# Swapping residues on a minibinder for a Marinimicrobia DUF1232 protein

The target, a DUF1232 domain-containing protein from a Marinimicrobia bacterium: MNIQENIVTLTQEDKVKYQNQIHGFDLSKKTELMKSVPEKLNGLIQKDTLNSIQVQLINDLVQLYKLLEDNPNMDEEIQKKILFALDYFSNVDDEIPDTIPVFGLLDDLAVIKWIVKGLKGTLQKKVLS

The starting 63-residue minibinder: MSEIVVEAIKELLQKIKENPENPEEAFNEVIEKVKKEADDEEWEEIVKQLKDLYDFLMKIFLN

A model of the two together, with the target as the first chain:
């Protein structure tokens, strides 16, 4: 089954839903997420083989994690966007076997790339203003 | 994400896992390979992504 256009690209309805969840994100989860995400990423990194989706996900999550780690006083709405993405990744079912198609990771990659793209635009606007 | 970046990340992860005592050498080897393959406009972005990944890996392996 190949529905790349629908899976890879978030609908406008999805974006509104996730924007609402970002705005309401509980910042008290930051400390726990910053401890747990590196462990989950390391588990993914240590797999015997990595496909293109997993590599892209690792790269994007590392960029987000490092941005949050290096900028602890960053605007709270920006922090919520990053934490939402990290939390979305951490809720991926860890019981998915390596040999089964990574369907759930396609959804994760779509959400996380959307957040990365939005953050690059937001940070550029703040620098210019 | 470009195929160059995806392959560079795969190679970096493999080299560090295979030889964790020399992670800087693994990073430099991957950087040199990317330098030969990427154009000047792509080069700076790719190096930044690889450096961010390398720094993250050093933190999790040192902790």
């Amino acid at each position: 089954m190949n529905i790349q256009e629908n899976i890879v690209t978030l609908t406008q309805e999805d974006k509104v839903k996730y924007q609402n969840q970002i705005h309401g994100f509980d910042l008290s989860k930051k400390t726990e997420l910053m401890k747990s995400v590196p462990e989950k990423l390391n588990g993914l990194i240590q797999k015997d083989t990595l496909n293109s989706i997993q590599v892209q996900l690792i790269n994007d999550l590392v960029q987000l994690y490092k941005l949050l780690e290096d900028n602890p006083n960053m605007d709270e709405e920006i922090q919520k966007k990053i934490l939402f993405a990290l939390d979305y990744f951490s809720n991926v079912d860890d019981e998915i076997p390596d040999t089964i198609p990574v369907f759930g990771l396609l959804d994760d990659l779509a959400v996380i790339k959307w957040i990365v793209k939005g953050l690059k635009g937001t940070l550029q606007k703040k620098v210019l203003s | 994400m470009s195929e160059i970046v995806v392959e560079a990340i795969k190679e970096l992860l493999q080299k560090i896992k295979e030889n964790p005592e020399n992670p800087e050498e693994a990073f430099n080897e991957v950087i040199e390979k990317v330098k030969k393959e990427a154009d000047d406009e792509e080069w700076e972005e790719i190096v930044k992504q690889l450096k961010d990944l390398y720094d993250f890996l050093m933190k999790i392996f040192l902790n």

The site was a mostly helical surface running from the target's Pro38 to Glu69, faced by binder helices 1 and 3. Every structure and effect on binding here was a computational prediction, not a measurement. Each trial made swaps in the parent sequence, the best design up to that point.

## The polar contacts and helix 1

Trial 1 made D52N, where the binder's Asp52 had rested against the target's Lys66. The model said the swap strengthened the interface, and it was kept. Asn52 still touched Lys66 and added a hydrogen bond to target Gln63, which binder Gln49 now engaged too. An amide can donate hydrogen bonds as well as accept them, which may have suited Gln63.

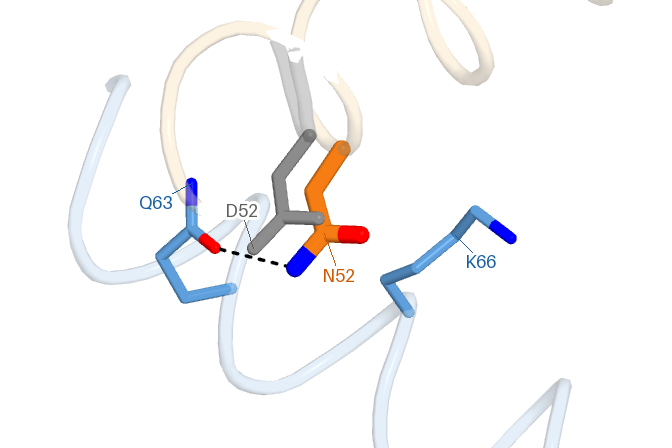
D52N beside target Gln63 and Lys66, with the old side chain gray, the new one orange and target residues blue. Throughout, dashed lines are the polar contacts of just the one model drawn; the text counts only contacts that most of the models share.

Trial 2 paired Q14K, at a position without steady contact, with F61L, whose ring had touched target Gln46. The complex was predicted to bind about as tightly as the parent's, so the parent stayed. Leu61 only grazed the target, suggesting that the ring was dispensable.

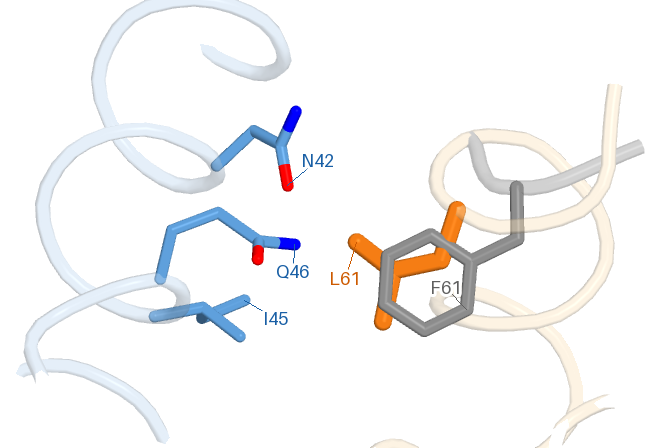
F61L near target Asn42, Ile45 and Gln46.

Trial 3 made V5E and V6E. Val5 had brushed the target's Asn59, and Val6 had lain against its Val55. The resulting binder was predicted to grip more firmly and became the parent. Glu5 remained peripheral, while Glu6 hydrogen-bonded to target Ser52, and binder Leu13 and Lys17 gained packing on target Ile45. The new bond plausibly helped, though neither swap was tested alone.

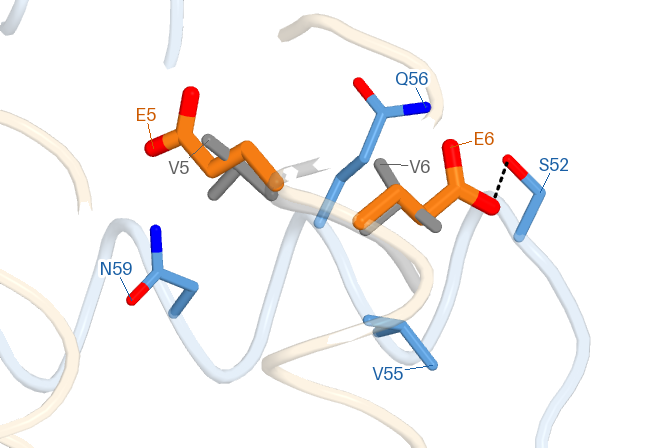
V6E and V5E with target Ser52, Val55, Gln56 and Asn59.

Trial 4 combined M1L, E6M, I9E and F56I. Met1 had touched target Gln56 and Asn59, Glu6 had bonded to Ser52, and Ile9 had covered Val55 and Asn59. Binder Phe56 had spanned target Pro38, Leu41, Val62 and Tyr65. In the model, the variant appeared to bind far less tightly and was dropped. The Ser52 bond vanished, Glu9 lost Val55, and Ile56 fell short of Pro38 and Leu41. Placing a charge beside a nonpolar patch may have compounded these losses.

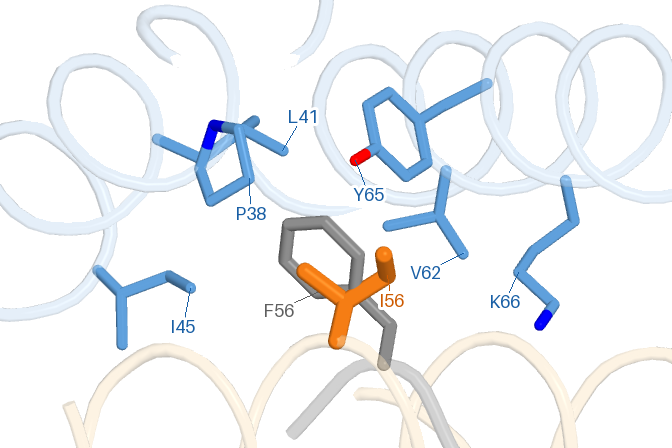
F56I among target Pro38, Leu41, Ile45, Val62, Tyr65 and Lys66.

Trial 5 made L13N and K17P. Leu13 had contacted target Ile45 and Ile58, while Lys17 had hydrogen-bonded to the backbone of target Ile45 and Lys47. The model said the pair greatly weakened the interface, and it was discarded. No reliable bound arrangement emerged. Proline cannot make lysine's bonds and disrupts helices, and asparagine is a poor partner for isoleucines, so either could have contributed.

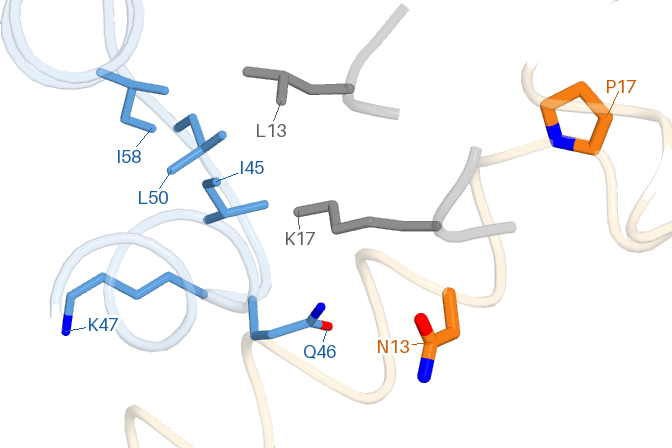
K17P and L13N laid onto the parent's pose, near target Ile45, Gln46, Lys47, Leu50 and Ile58.

## Helix 3 and the nonpolar patch

Trial 6 made Q49N and F56V. Gln49 had bonded to target Asn59 and Gln63, and Phe56 had covered the patch around target Val62. The complex was predicted to bind about as tightly as before, and the parent stood. Asn49 lost the Asn59 bond, and Val56 no longer reached Pro38 or Leu41. Binder Ile60 picked up Pro38 and Lys59 picked up Tyr65, so neighbors may have compensated.

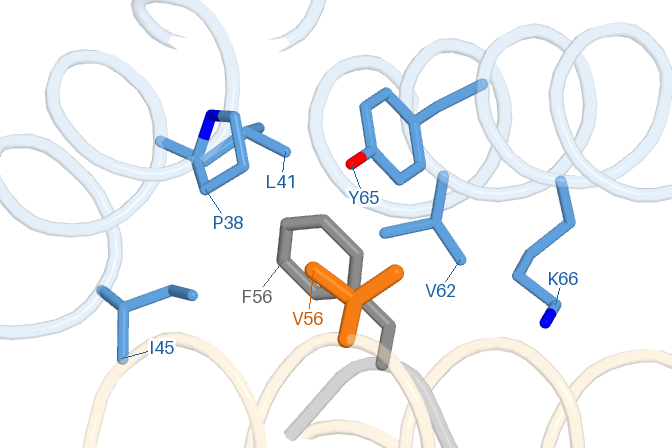
F56V among target Pro38, Leu41, Ile45, Val62, Tyr65 and Lys66.

Trial 7 made I60V, shortening a side chain that touched target Asn42. The predicted grip was about as firm, and the swap was not adopted. Val60 kept the contact, so the extra carbon seemed unnecessary.

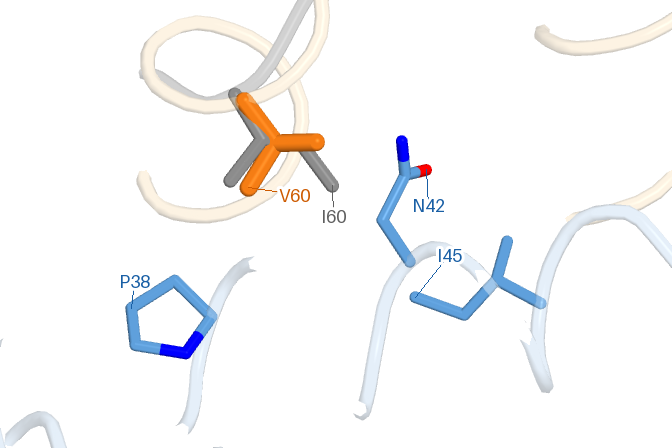
I60V near target Pro38, Asn42 and Ile45.

Trial 8 made I60M at that same contact with Asn42. The modelled binder appeared to bind less tightly and was set aside. Met60 also touched Asn42, so the contacts offered no explanation. Perhaps a compact, branched side chain fitted better than a flexible one.

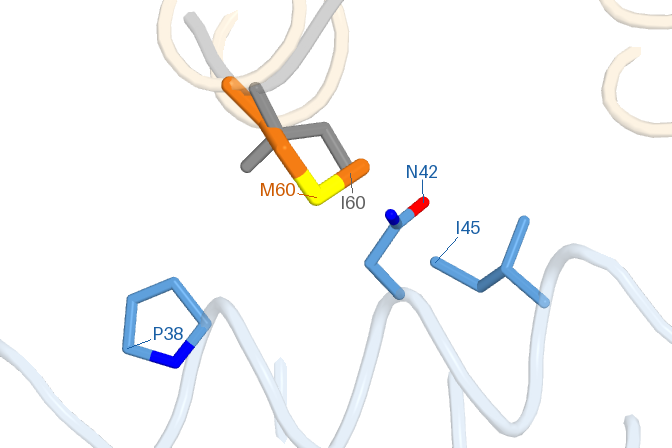
I60M near target Pro38, Asn42 and Ile45.

Trial 9 combined E6L, Q49K, N52L and L53N. Glu6, Gln49 and Asn52 had supplied hydrogen bonds to target Ser52, Asn59 and Gln63, and Leu53 had touched target Val62. The model said the interface held about level, leaving the parent in place. Those bonds disappeared, but Asn53 bonded to Asn59, Leu52 reached Val62 and Val127, and binder Lys48 and Lys49 engaged target Leu128. One set of contacts had apparently substituted for another.

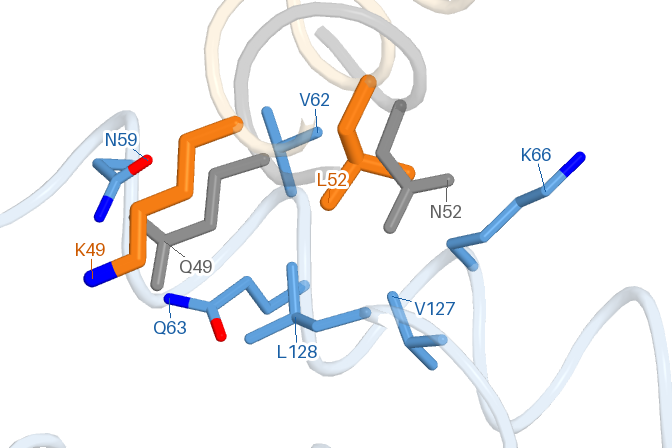
N52L and Q49K with target Asn59, Val62, Gln63, Lys66, Val127 and Leu128.

## The ends of the contact helices

Trial 10 made E5D, E6G, K59R and F61A. Glu5 had grazed target Asn59, Glu6 had bonded to Ser52, Lys59 had formed a salt bridge with Glu69, and Phe61 had touched Gln46. The complex was predicted to bind less tightly, and the swaps were dropped. Arg59 kept the bridge but sat near the target's positive Lys66, while the other three made little or no contact. Repulsion and lost contacts probably added up.

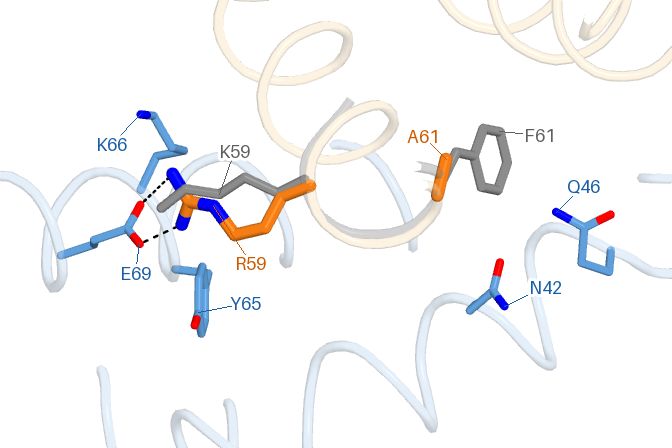
K59R and F61A with target Asn42, Gln46, Tyr65, Lys66 and Glu69.

Trial 11 combined E6T, K17P, L53K and L57F. Glu6 had bonded to target Ser52 and Lys17 to the target backbone, while Leu53 and Leu57 had met target Val62 and Ile45. The predicted grip was far weaker, and the parent was retained. The binder could not be placed with confidence. Proline at 17 was again a suspect, as was a charge facing Val62.

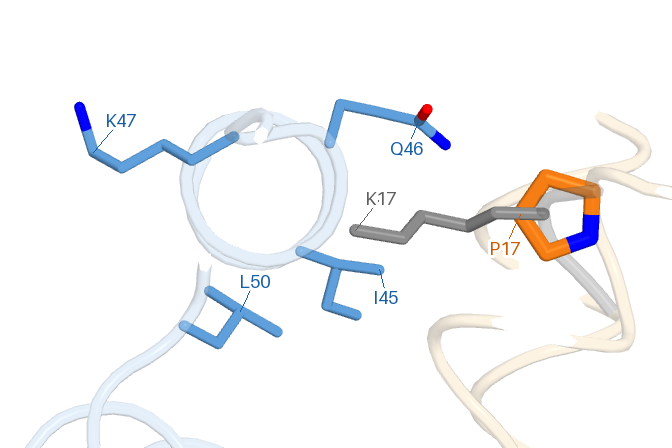
K17P laid onto the parent's pose, near target Ile45, Gln46, Lys47 and Leu50.

Trial 12 made M1S, L13I, E25K and I60V. Met1 had touched target Gln56 and Asn59, Leu13 had met Ile45 and Ile58, and Ile60 had met Asn42. Glu25 had no steady contact. In the model, the variant appeared to bind more tightly, and it became the parent. Ser1 and Lys25 made no lasting contact, Ile13 shifted to target Leu50, Val60 added Pro38, and binder Phe61 moved onto Ile45. A better nonpolar fit was plausible, but I60V alone had been neutral and the others were never isolated.

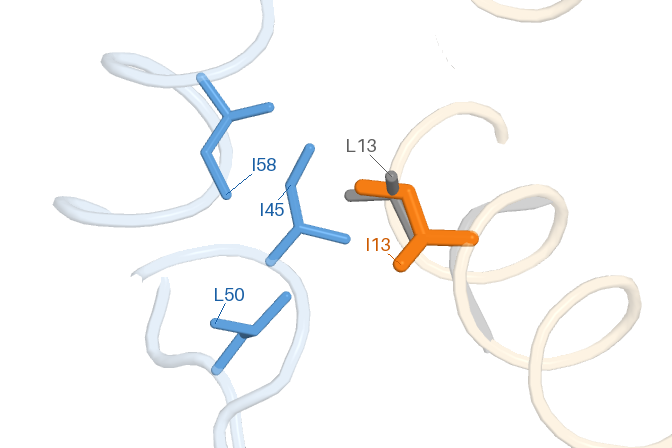
L13I with target Ile45, Leu50 and Ile58.

## The middle of the interface and its rim

Trial 13 made E5I, N52Q, L53I and L57W. Glu5 had brushed target Asn59, Asn52 had bonded to Gln63, and the leucines had touched Val62 and Ile45. The model said the interface weakened sharply, and the set was rejected. Gln52 barely reached the target, and both it and binder Gln49 lost their bonds to Gln63. Ile53 and Trp57 kept contact, though their different shapes may have shifted the helix.

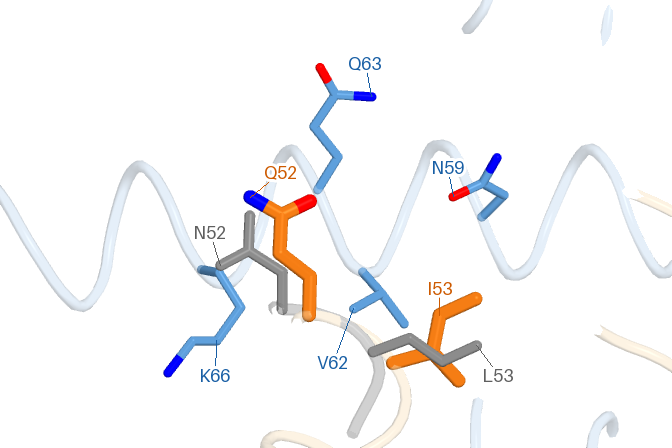
N52Q and L53I with target Asn59, Val62, Gln63 and Lys66.

Trial 14 made D55S, where Asp55 had only skimmed target Lys66. The complex was predicted to bind about as tightly, and the parent stayed. Ser55 hydrogen-bonded to Lys66, but binder Asn52 lost some packing on Gln63, possibly offsetting the gain.

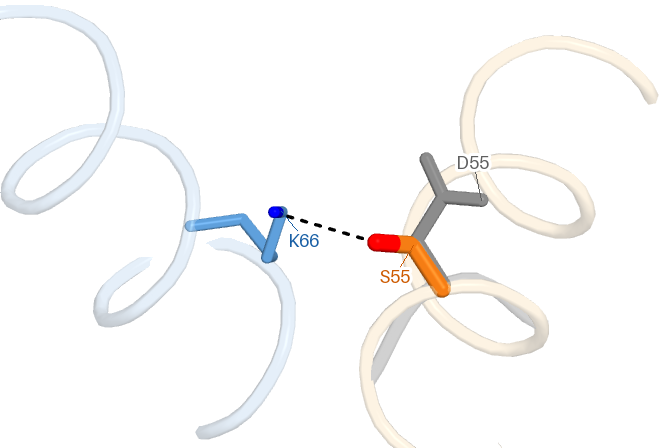
D55S beside target Lys66.

Trial 15 paired I13A with K17D. Ile13 had rested on target Leu50, and Lys17 had bonded to the target backbone. The predicted grip was much weaker, and the pair was discarded. No dependable pose was found. Alanine offers little packing, and aspartate cannot donate bonds to backbone carbonyls, so this end of helix 1 may have lost its hold.

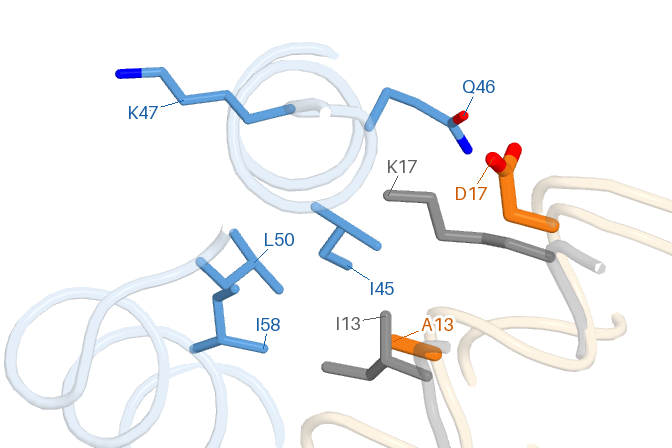
K17D and I13A laid onto the parent's pose, near target Ile45, Gln46, Lys47, Leu50 and Ile58.

Trial 16 made F56V and K59Q. Phe56 had filled the target's nonpolar patch, now including Ile45, and Lys59 had paired with target Glu69. The modelled variant appeared to bind less tightly and was dropped. Val56 lost Pro38, Leu41 and Ile45, and Gln59 lost the salt bridge. Since an earlier parent had tolerated F56V alongside Q49N, valine may have depended on support from Lys59 or Ile60.

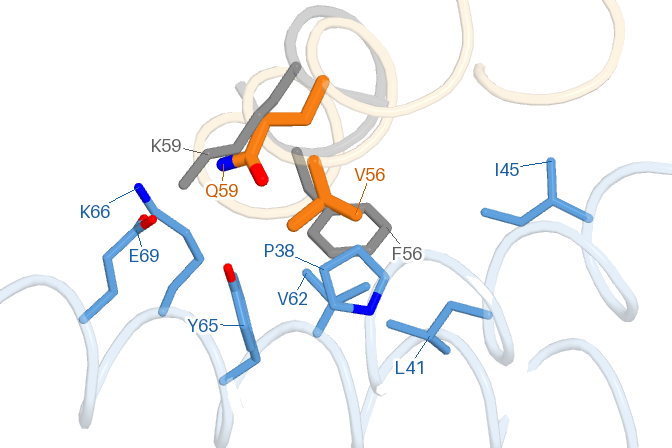
F56V and K59Q with target Pro38, Leu41, Ile45, Val62, Tyr65, Lys66 and Glu69.

Trial 17 combined K10A, I13P, D55N and F61V. Lys10 had bonded to the backbone of target Leu50, Ile13 had touched that residue, Asp55 had skimmed Lys66, and Phe61 had met Ile45. The model said the interface weakened, so the parent stood. Both Leu50 contacts disappeared, Pro13 moved to Ile45, and Val61 lost steady contact. Binder Lys17 switched a backbone bond from Ile45 to Gln46, suggesting that proline had distorted helix 1.

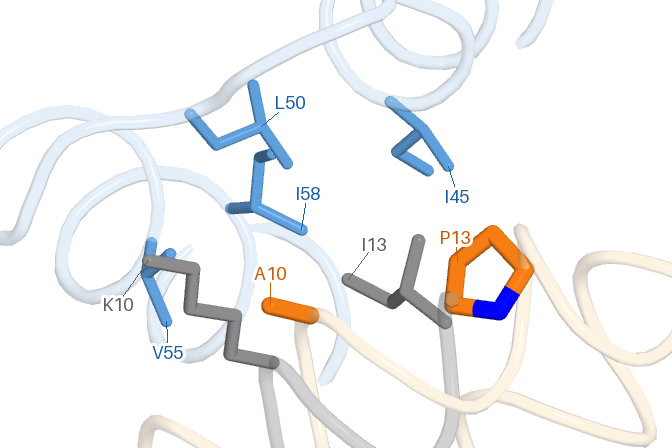
I13P and K10A with target Ile45, Leu50, Val55 and Ile58.

Trial 18 made F61L alone, replacing the ring against target Ile45. The complex was predicted to bind about as tightly, and the swap was not kept. Leu61 again made only glancing contacts, consistent with a forgiving edge position.

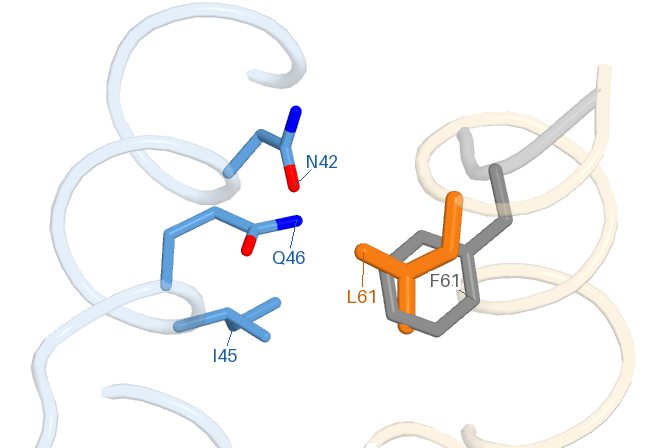
F61L near target Asn42, Ile45 and Gln46.

Trial 19 made D55N alone, at the faint contact with target Lys66. The predicted grip was about as firm, leaving the parent unchanged. Asn55 touched Lys66 just as lightly, so the negative charge seemed to contribute little.

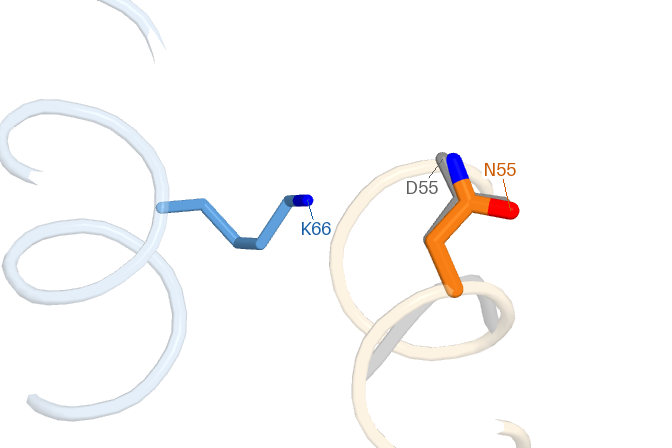
D55N beside target Lys66.

## What the target wants from a binder

The best design came from trial 12 and carried M1S, V5E, V6E, L13I, E25K, D52N and I60V. It was predicted to bind far better than the start, with a confidently modelled interface.

Its sequence: SSEIEEEAIKELIQKIKENPENPEKAFNEVIEKVKKEADDEEWEEIVKQLKNLYDFLMKVFLN

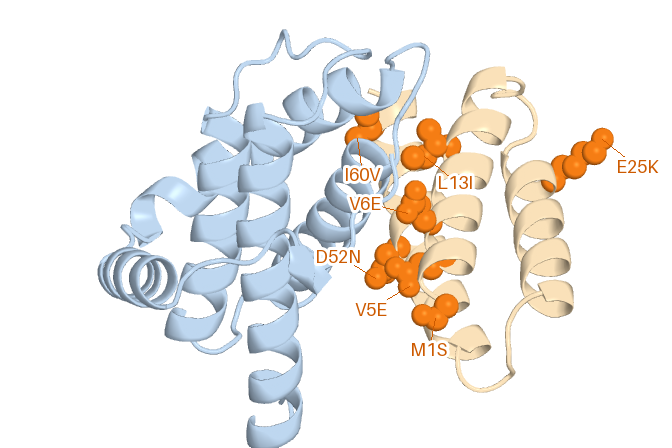
The final complex, with the target pale blue, the binder pale orange and side chains that differ from the start as orange spheres.

On binder helix 1, the predictions favored Glu6 bonding to target Ser52, nonpolar Ile9 and Ile13 against Val55 and Leu50, and lysines at 10 and 17 donating bonds to the target backbone. Support for these came from combined swaps.

On helix 3, they favored amides at 49 and 52 facing target Asn59 and Gln63, with D52N the only swap to improve its parent alone. Leu53, Phe56, Leu57 and a compact, branched residue at 60 covered the target surface from Pro38 to Tyr65, while Lys59 paired with Glu69. Position 55 tolerated small polar side chains, and 61 accepted leucine.

The predictions disfavored methionine at 60 and, within combinations, proline in helix 1, shrinking 13 while replacing Lys17, charges facing target Val55 or Val62, and removing hydrogen bonds or packing without supplying new contacts.